A binder for this site on a putative sigma-54 specific transcriptional regulator from Enterobacteriaceae faced a mixed chemical problem. The surface presented backbone amides and carbonyls along a strand, nonpolar side chains on the flanking helices, and a scattering of charges. Covering nonpolar groups is generally favorable, whereas polar groups stripped of water need new partners. Mutations of a 66-residue minibinder were tried against this surface in successive rounds, each starting from the best design so far. All structures and changes in binding described here were predicted by computation, and none was measured.

Target sequence: MPVLIQGETGAGKECVAKYIHTVAFGENDNAPYIGVNCAAIPENMLEATLFGYDKGAFTGAIASVPGKMELANNGTLLLDEIGDMPLALQAKILRVLQEQQVERLGSNRQIKTQFSPDCLHQ

Starting binder sequence: ELEIDEDSGLFPAFNEETDMIAIFDMPLRELIRRIEEAIEDEEERERIIRRLREMNRRFLRRIRRR

This is the structural model for those sequences.
């Protein structure tokens, strides 16, 4: 039976998102379902919530915390009310999805950086 | 069969490399508008839009039983 998505508010959207998760992952108990309500998180905490942070990344960061995008691997990530997110952060999320890499805040480890000195010297 | 069109309030996308489904709470038409607003480089915009369309196509394949 097809699922008809109807609604003027978000009341039915979570049900549809959970249905999608169930259809996509079936009975896999290890497939996480992670929801992020972008309007409910203070703007200055959205990046830390989505991407995570290492211990010492800011005052009060007493432990490393994985981000929601990292936790949603092999599962489903719902970005609810994403229209309330600042445009710069929306662009970052879209670029991360394109590049398929996530760096935690405060990480000093090099994100995979491709450069070839051969192009300059050869 | 799950039918999702451009007028739905959700845009599901499947990333095969991380085995993750991302569900955006806005239709693709609006996501494209946001991309055009947020990203100044035309080539980058085109890459991201192409990637979003590809991920949606892979999502549809994922939920079909074949």
């Amino acid at each position: 039976m097809p699922v008809l998505i109807q609604g003027e508010t978000g009341a039915g959207k979570e049900c549809v998102a959970k249905y999608i998760h169930t259809v996509a992952f079936g009975e896999n108990d290890n497939a996480p379902y992670i929801g992020v309500n972008c309007a409910a998180i203070p703007e200055n905490m959205l990046e830390a919530t989505l991407f995570g942070y290492d211990k010492g990344a800011f005052t009060g960061a007493i432990a490393s915390v994985p981000g929601k995008m990292e936790l949603a691997n092999n599962g489903t990530l719902l970005l609810d009310e994403i229209g309330d997110m600042p445009l710069a952060l929306q662009a970052k999320i879209l670029r991360v999805l394109q590049e398929q890499q996530v760096e935690r805040l405060g990480s000093n480890r090099q994100i995979k950086t491709q450069f070839s000195p051969d192009c300059l010297h050869q | 069969e799950l039918e999702i069109d451009e007028d739905s309030g959700l845009f599901p996308a499947f990333n095969e490399e991380t085995d993750m489904i991302a569900i955006f709470d806005m239709p693709l038409r609006e996501l494209i508008r946001r991309i055009e607003e947020a990203i100044e480089d035309e080539e980058e915009r085109e890459r991201i839009i192409r990637r979003l369309r590809e991920m949606n196509r892979r999502f549809l394949r994922r939920i079909r039983r074949r």

In the starting model, the binder's second strand paired with the target backbone from N74 to L79. The binder's first helix lay against target L87, Q90 and L94, while its second helix reached from target R95 across to I20 and V23.

In round 1, with E17D installed, the design was predicted to be an equivalent binder. In a binder loop, E17 had rested against target Q100 and hydrogen-bonded to it. Aspartate, one methylene shorter but equally charged, kept both interactions and added a backbone hydrogen bond to target Q114. That addition brought no evident benefit, and the mutation was not retained.

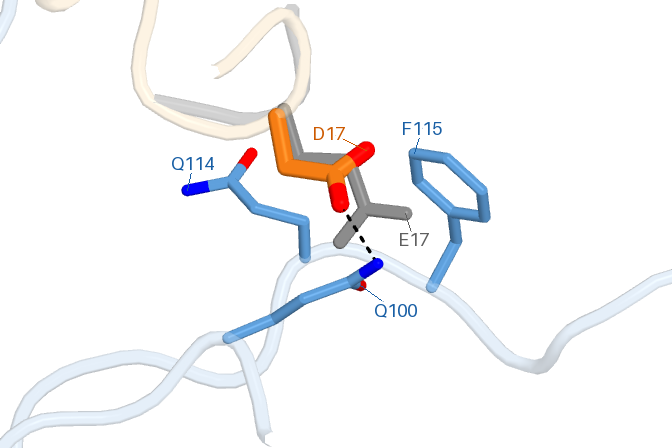
Binder mutation E17D, with the old side chain in gray, the new one in orange, and target Q100, Q114 and F115 in blue. Each close-up shows one of several predicted models, with close polar atoms joined by dashes; the text follows the consensus of the predictions, so the two can differ.

Round 2 combined E1Q and D25S, which were predicted to preserve affinity for the target. The binder's first residue lost its faint contact with the target's N terminus. Binder D25, just past the second strand, had formed a salt bridge with target K13 and a backbone hydrogen bond with L79. The variant adopted a different pose, in which S25 bonded instead to the backbone of target N74 and G75. The tie therefore compared two arrangements and said little about the salt bridge itself. Neither mutation was kept.

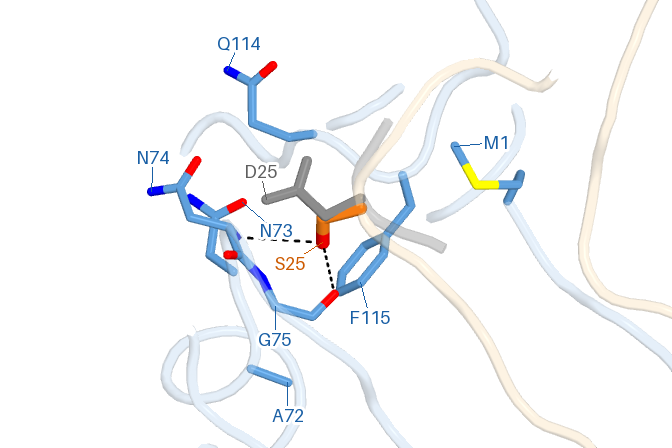
D25S near target N74, G75, Q114 and F115, with the old binder superimposed on the new pose.

The computed verdict on L52K and F59W, in round 3, was reduced binding. Both positions lay in the binder's second helix, where L52 had contacted target L94 and F59 had contacted target I20. The variant could not be placed reliably, so its contacts were unknown. A charge beside a leucine or an oversized ring beside an isoleucine could each have been responsible, and the pair was discarded.

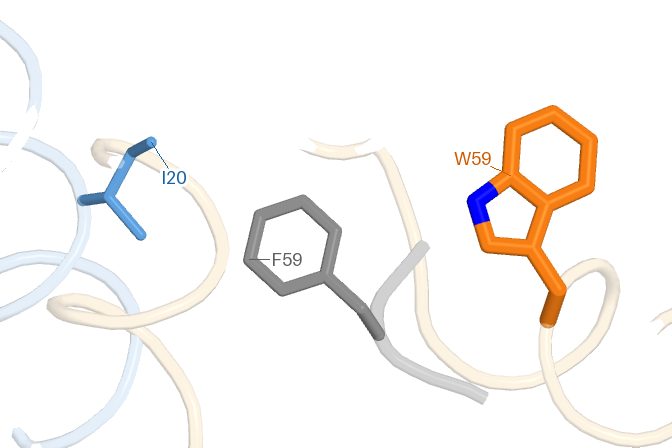
F59W and target I20, with the variant superimposed on the earlier pose.

With L2I and N15D installed in round 4, the design was predicted to be an inferior binder. Binder L2, in the N-terminal loop, had lain against target Y19 and I20, while N15, in the first strand, only grazed target L97 and Q100. No dependable pose emerged. One mutation moved a side-chain branch and the other introduced a negative charge, but this round alone could not separate their effects.

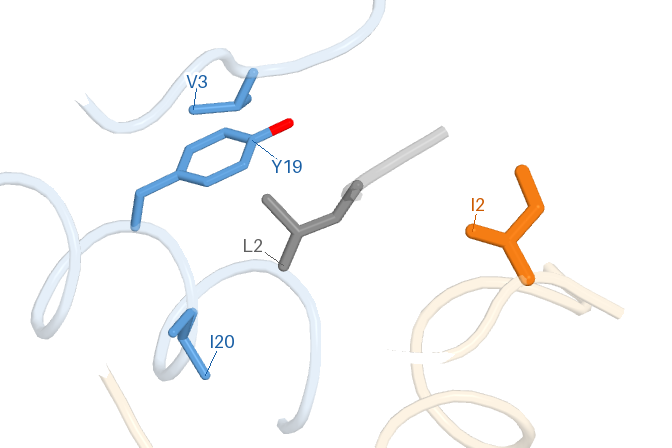
L2I beside target V3, Y19 and I20, with the variant overlaid on the earlier pose.

Round 5 brought together L2I, R29E and A38E, which were expected to leave affinity about where it was. Binder I2 kept contact with target Y19 and exchanged I20 for V3 and V23. In the binder's first helix, position 29 made no lasting contact before or after, and E38 extended the alanine's contact with target L87 to A88 and A91. The tolerance of L2I here suggested that N15D had been the liability in round 4, although compensation by the new glutamates remained possible. The starting design stayed in place.

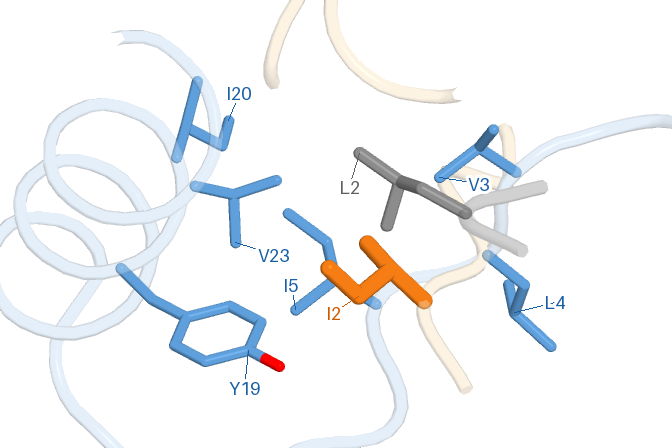
L2I among target V3, Y19, I20 and V23.

For I21T and F24R, in round 6, the predicted verdict was greatly reduced binding. Both belonged to the binder's pairing strand. I21 had nestled against target F25 and T76 while its backbone bonded to G75 and L77, and F24 had occupied a nonpolar patch formed by target L79, I82, L94 and L97. The variant had no trustworthy pose. Threonine offers less nonpolar surface than isoleucine, and arginine is costly to bury among aliphatic groups, so either could have undermined the packing around the paired strands.

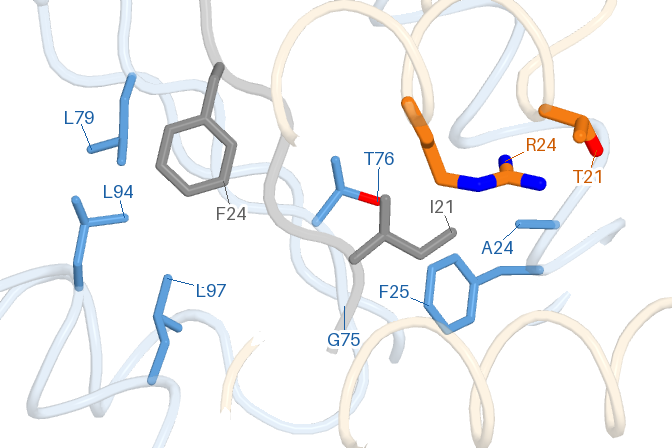
I21T and F24R overlaid on the earlier pose, with target F25, T76, L79, L94 and L97.

Carrying L10I and F59M, the design of round 7 was modelled as a poorer binder. Binder L10 had reached from a loop to target K13 and V16, and F59 had covered I20 on the same target helix. New contacts could not be assigned with confidence. Since both replacements remained hydrophobic, side-chain shape probably mattered at one or both positions.

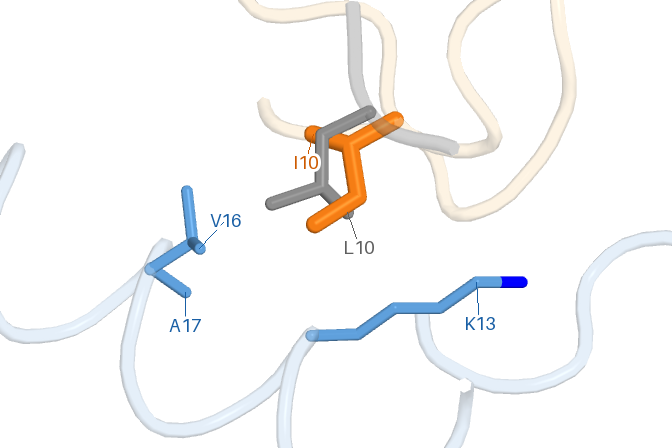
L10I beside target K13, V16 and A17.

In round 8, M20A, A38M and I63A were predicted to reduce affinity relative to the best design so far. Binder M20, in the pairing strand, had touched target A72, and the helical residues A38 and I63 had touched target L87 and V23, respectively. The variant's placement was uncertain. Two truncations removed nonpolar surface while methionine added bulk at position 38. Because that position had accommodated glutamate, the truncations seemed the likelier cause, though neither was isolated.

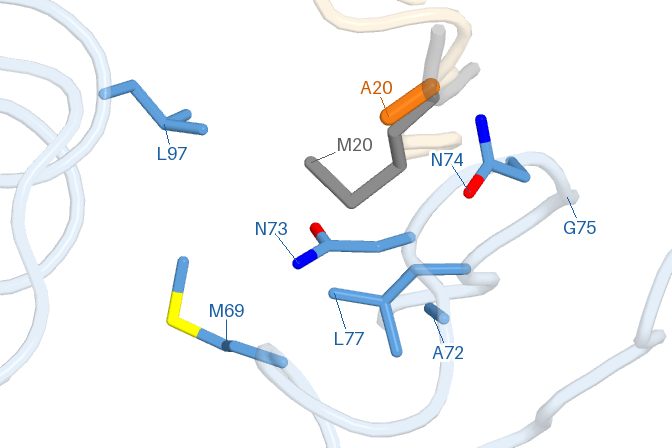
M20A near target M69, A72 and L77, with the variant set on the earlier pose.

The computed verdict on round 9, comprising E1D, S8I and L10Q, was weaker binding. Of these binder loop residues, E1 had only brushed the target and S8 had made no persistent contact, whereas L10 had leaned on target K13 and V16. No reliable complex was obtained. A polar amide in place of that leucine was a plausible cause, consistent with round 7, but on both occasions other mutations accompanied the change.

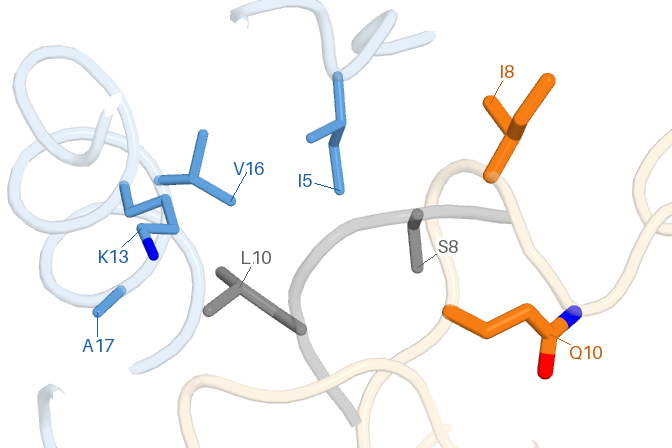
L10Q and S8I superimposed on the earlier pose, with target I5, K13, V16 and A17.

With I23Y, D25E and E44D installed in round 10, the design was predicted to be a far inferior binder. Binder I23 had fitted among target A17, I20, T76 and L78 while its backbone bonded to L77 and L79. Binder D25 and the second-helix residue E44 had formed salt bridges with target K13 and R95, respectively. Tyrosine may have been too large for the enclosed strand position, and altering the reach of either carboxylate may have strained its ion pair. Without a credible pose, these explanations could not be distinguished.

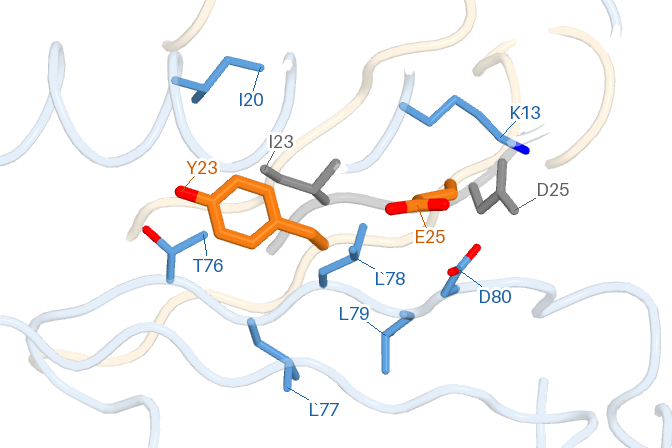
D25E and I23Y overlaid on the earlier pose, with target K13, I20, T76, L78 and D80.

Round 11 tested I21S alone, which was predicted to reduce affinity sharply. The variant could not be positioned with any certainty. Serine could in principle make the same backbone bonds to target G75 and L77, but its small, polar side chain could hardly replace isoleucine against target F25 and T76, and it favors strand conformations less. This single mutation showed the importance of the binder's I21 side chain in the model, and suggested that I21T had contributed in round 6.

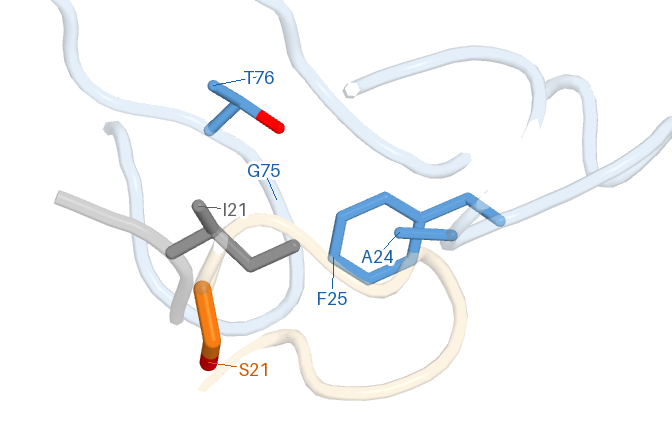
I21S near target A24, F25, G75 and T76, with the variant placed on the earlier pose.

For L2A and E17I, in round 12, the modelled verdict was reduced binding. Alanine removed most of the binder side chain that had met target Y19 and I20, and isoleucine removed the carboxylate at a position that had hydrogen-bonded to target Q100. The pose was again unresolved, and either loss might have mattered. The best design so far was still the starting sequence.

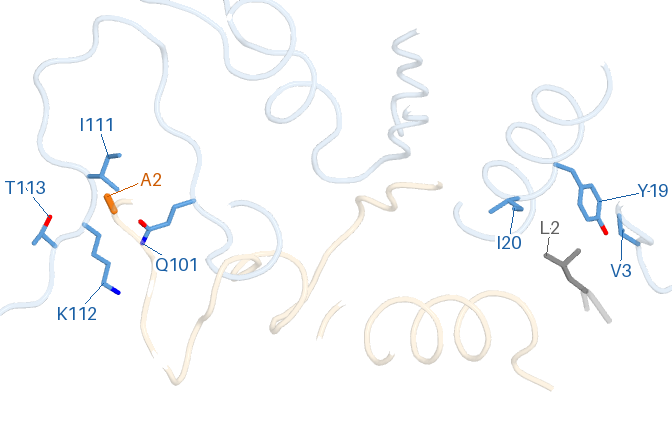
L2A superimposed on the earlier pose, with target residues including V3, Y19 and I20.

With R34N installed in round 13, the design was predicted to be a superior binder. Like the arginine before it, this first-helix asparagine contacted target L87 and hydrogen-bonded to Q90. The differences appeared elsewhere, as binder E37 came against target L87 and binder I48 against target L94. The shorter, neutral side chain may have let the helices settle closer while preserving the polar interaction. R34N was carried forward.

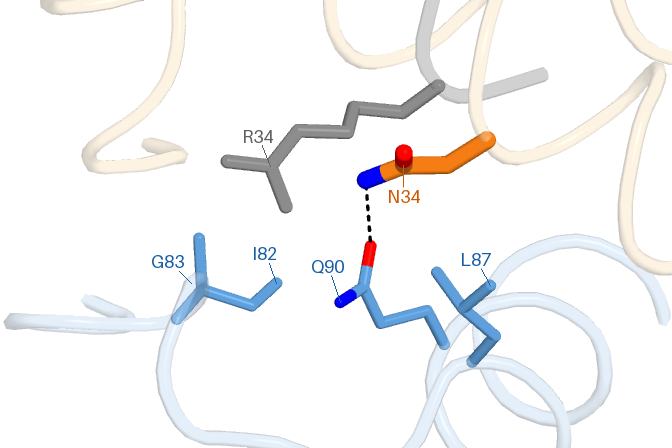
R34N with target I82, G83, L87 and Q90.

In round 14, E1Q and F14Y were predicted to enhance affinity over the R34N design. Neither the binder's N-terminal residue nor position 14, in its first strand, held a stable contact with the target before or after mutation. The contacts thus did not explain the gain. Both mutations were retained.

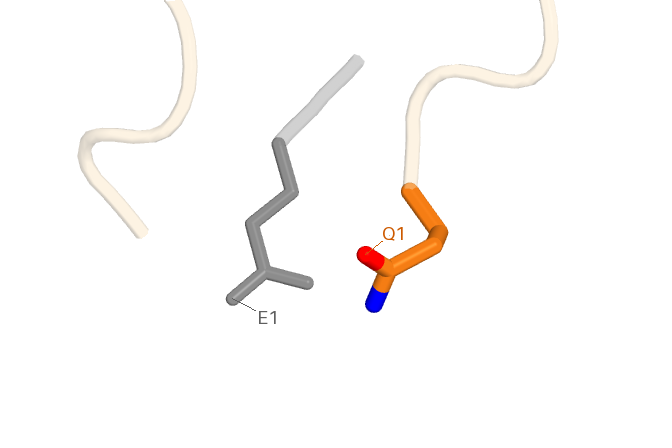
E1Q, with the old binder superimposed on the new pose and no target residue near enough to be drawn.

The computed verdict on D19G and D25S, in round 15, was essentially unchanged binding. At the start of the pairing strand, binder D19 had made backbone hydrogen bonds with target N74 and G75. Glycine only skimmed that region, and binder T18 lost contact with target N73. At the other end, binder S25 gave up the salt bridge to target K13 but kept the backbone pairing with L79 and hydrogen-bonded to the backbone of L79, E81 and I82. It also removed a negative charge from beside target D80, which may have helped offset the losses. This pair was not adopted.

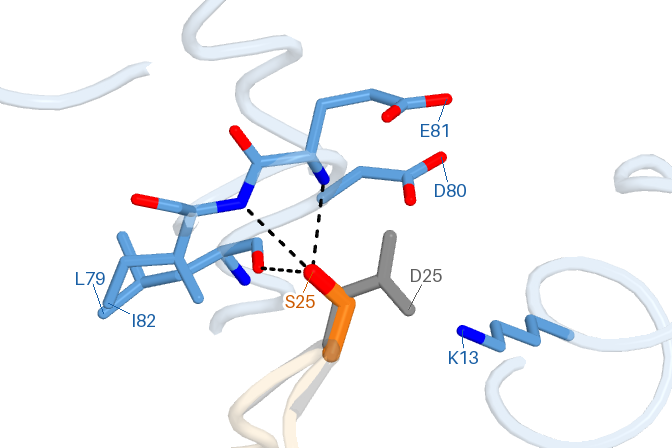
D25S with target K13, L79, D80, E81 and I82.

With I4F, D19G and A22I installed in round 16, the design was predicted to be a stronger binder. Binder I4, in the N-terminal loop, had contacted target V16 and I20, whereas phenylalanine scarcely reached I20, and G19 again lacked the aspartate's backbone bonds. In the pairing strand, however, A22 had only grazed target L77 and L97, while I22 sat against L77, L79 and L97. Binder M55 also gained contact with target L97. A branched, strand-favoring residue filling a nonpolar gap was the most plausible explanation, although A22I was never tested alone. All three mutations were kept.

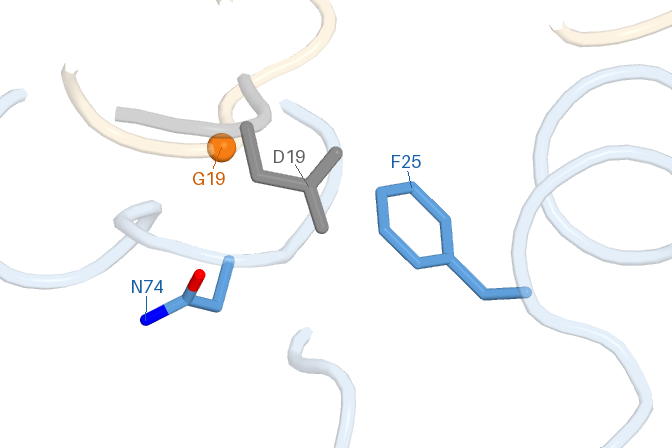
D19G beside target F25 and N74.

The best design overall came from round 16 and carried E1Q, I4F, F14Y, D19G, A22I and R34N. It was predicted to bind far better than the starting design, and its interface was modelled with confidence.

Final binder sequence: QLEFDEDSGLFPAYNEETGMIIIFDMPLRELIRNIEEAIEDEEERERIIRRLREMNRRFLRRIRRR

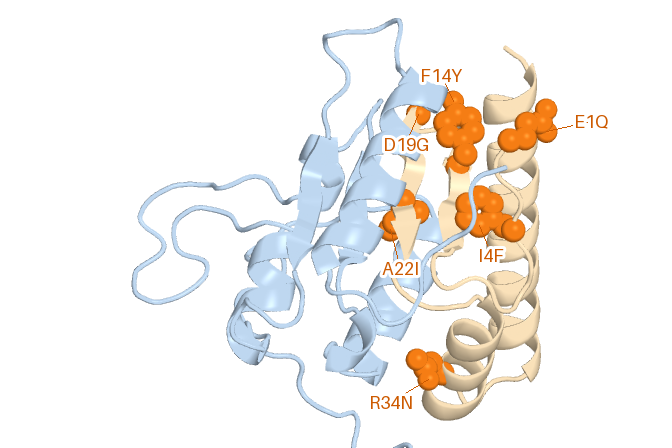
The whole final complex, with the target in pale blue, the binder in pale orange, and side chains that differ from the start as orange spheres.

Taken together, the predictions favored a binder that paired a strand with target G75, L77 and L79 and surrounded those hydrogen bonds with well-fitted hydrophobic side chains. The evidence was most direct for binder I21, against target F25 and T76. Contacts and combined mutations also supported isoleucine at binder positions 22 and 23, phenylalanine at 24 and, more tentatively, methionine at 20. Around this center, the favored design placed L2, L10, F59 and I63 along the target helix bearing V16, I20 and V23, and I35, I48, L52 and M55 against target L94 or L97.

Among the binder's polar positions, asparagine was preferred to arginine at 34, near target Q90, and E44 remained paired with target R95. Position 17 accepted either acidic residue, and position 25 accepted serine in the combinations tried. The predictions argued against shrinking I21 to a polar residue and, less directly, against putting charged or polar groups into the nonpolar contacts, truncating or reshaping the peripheral hydrophobic residues at 10, 59 and 63, or crowding position 23 with an aromatic ring.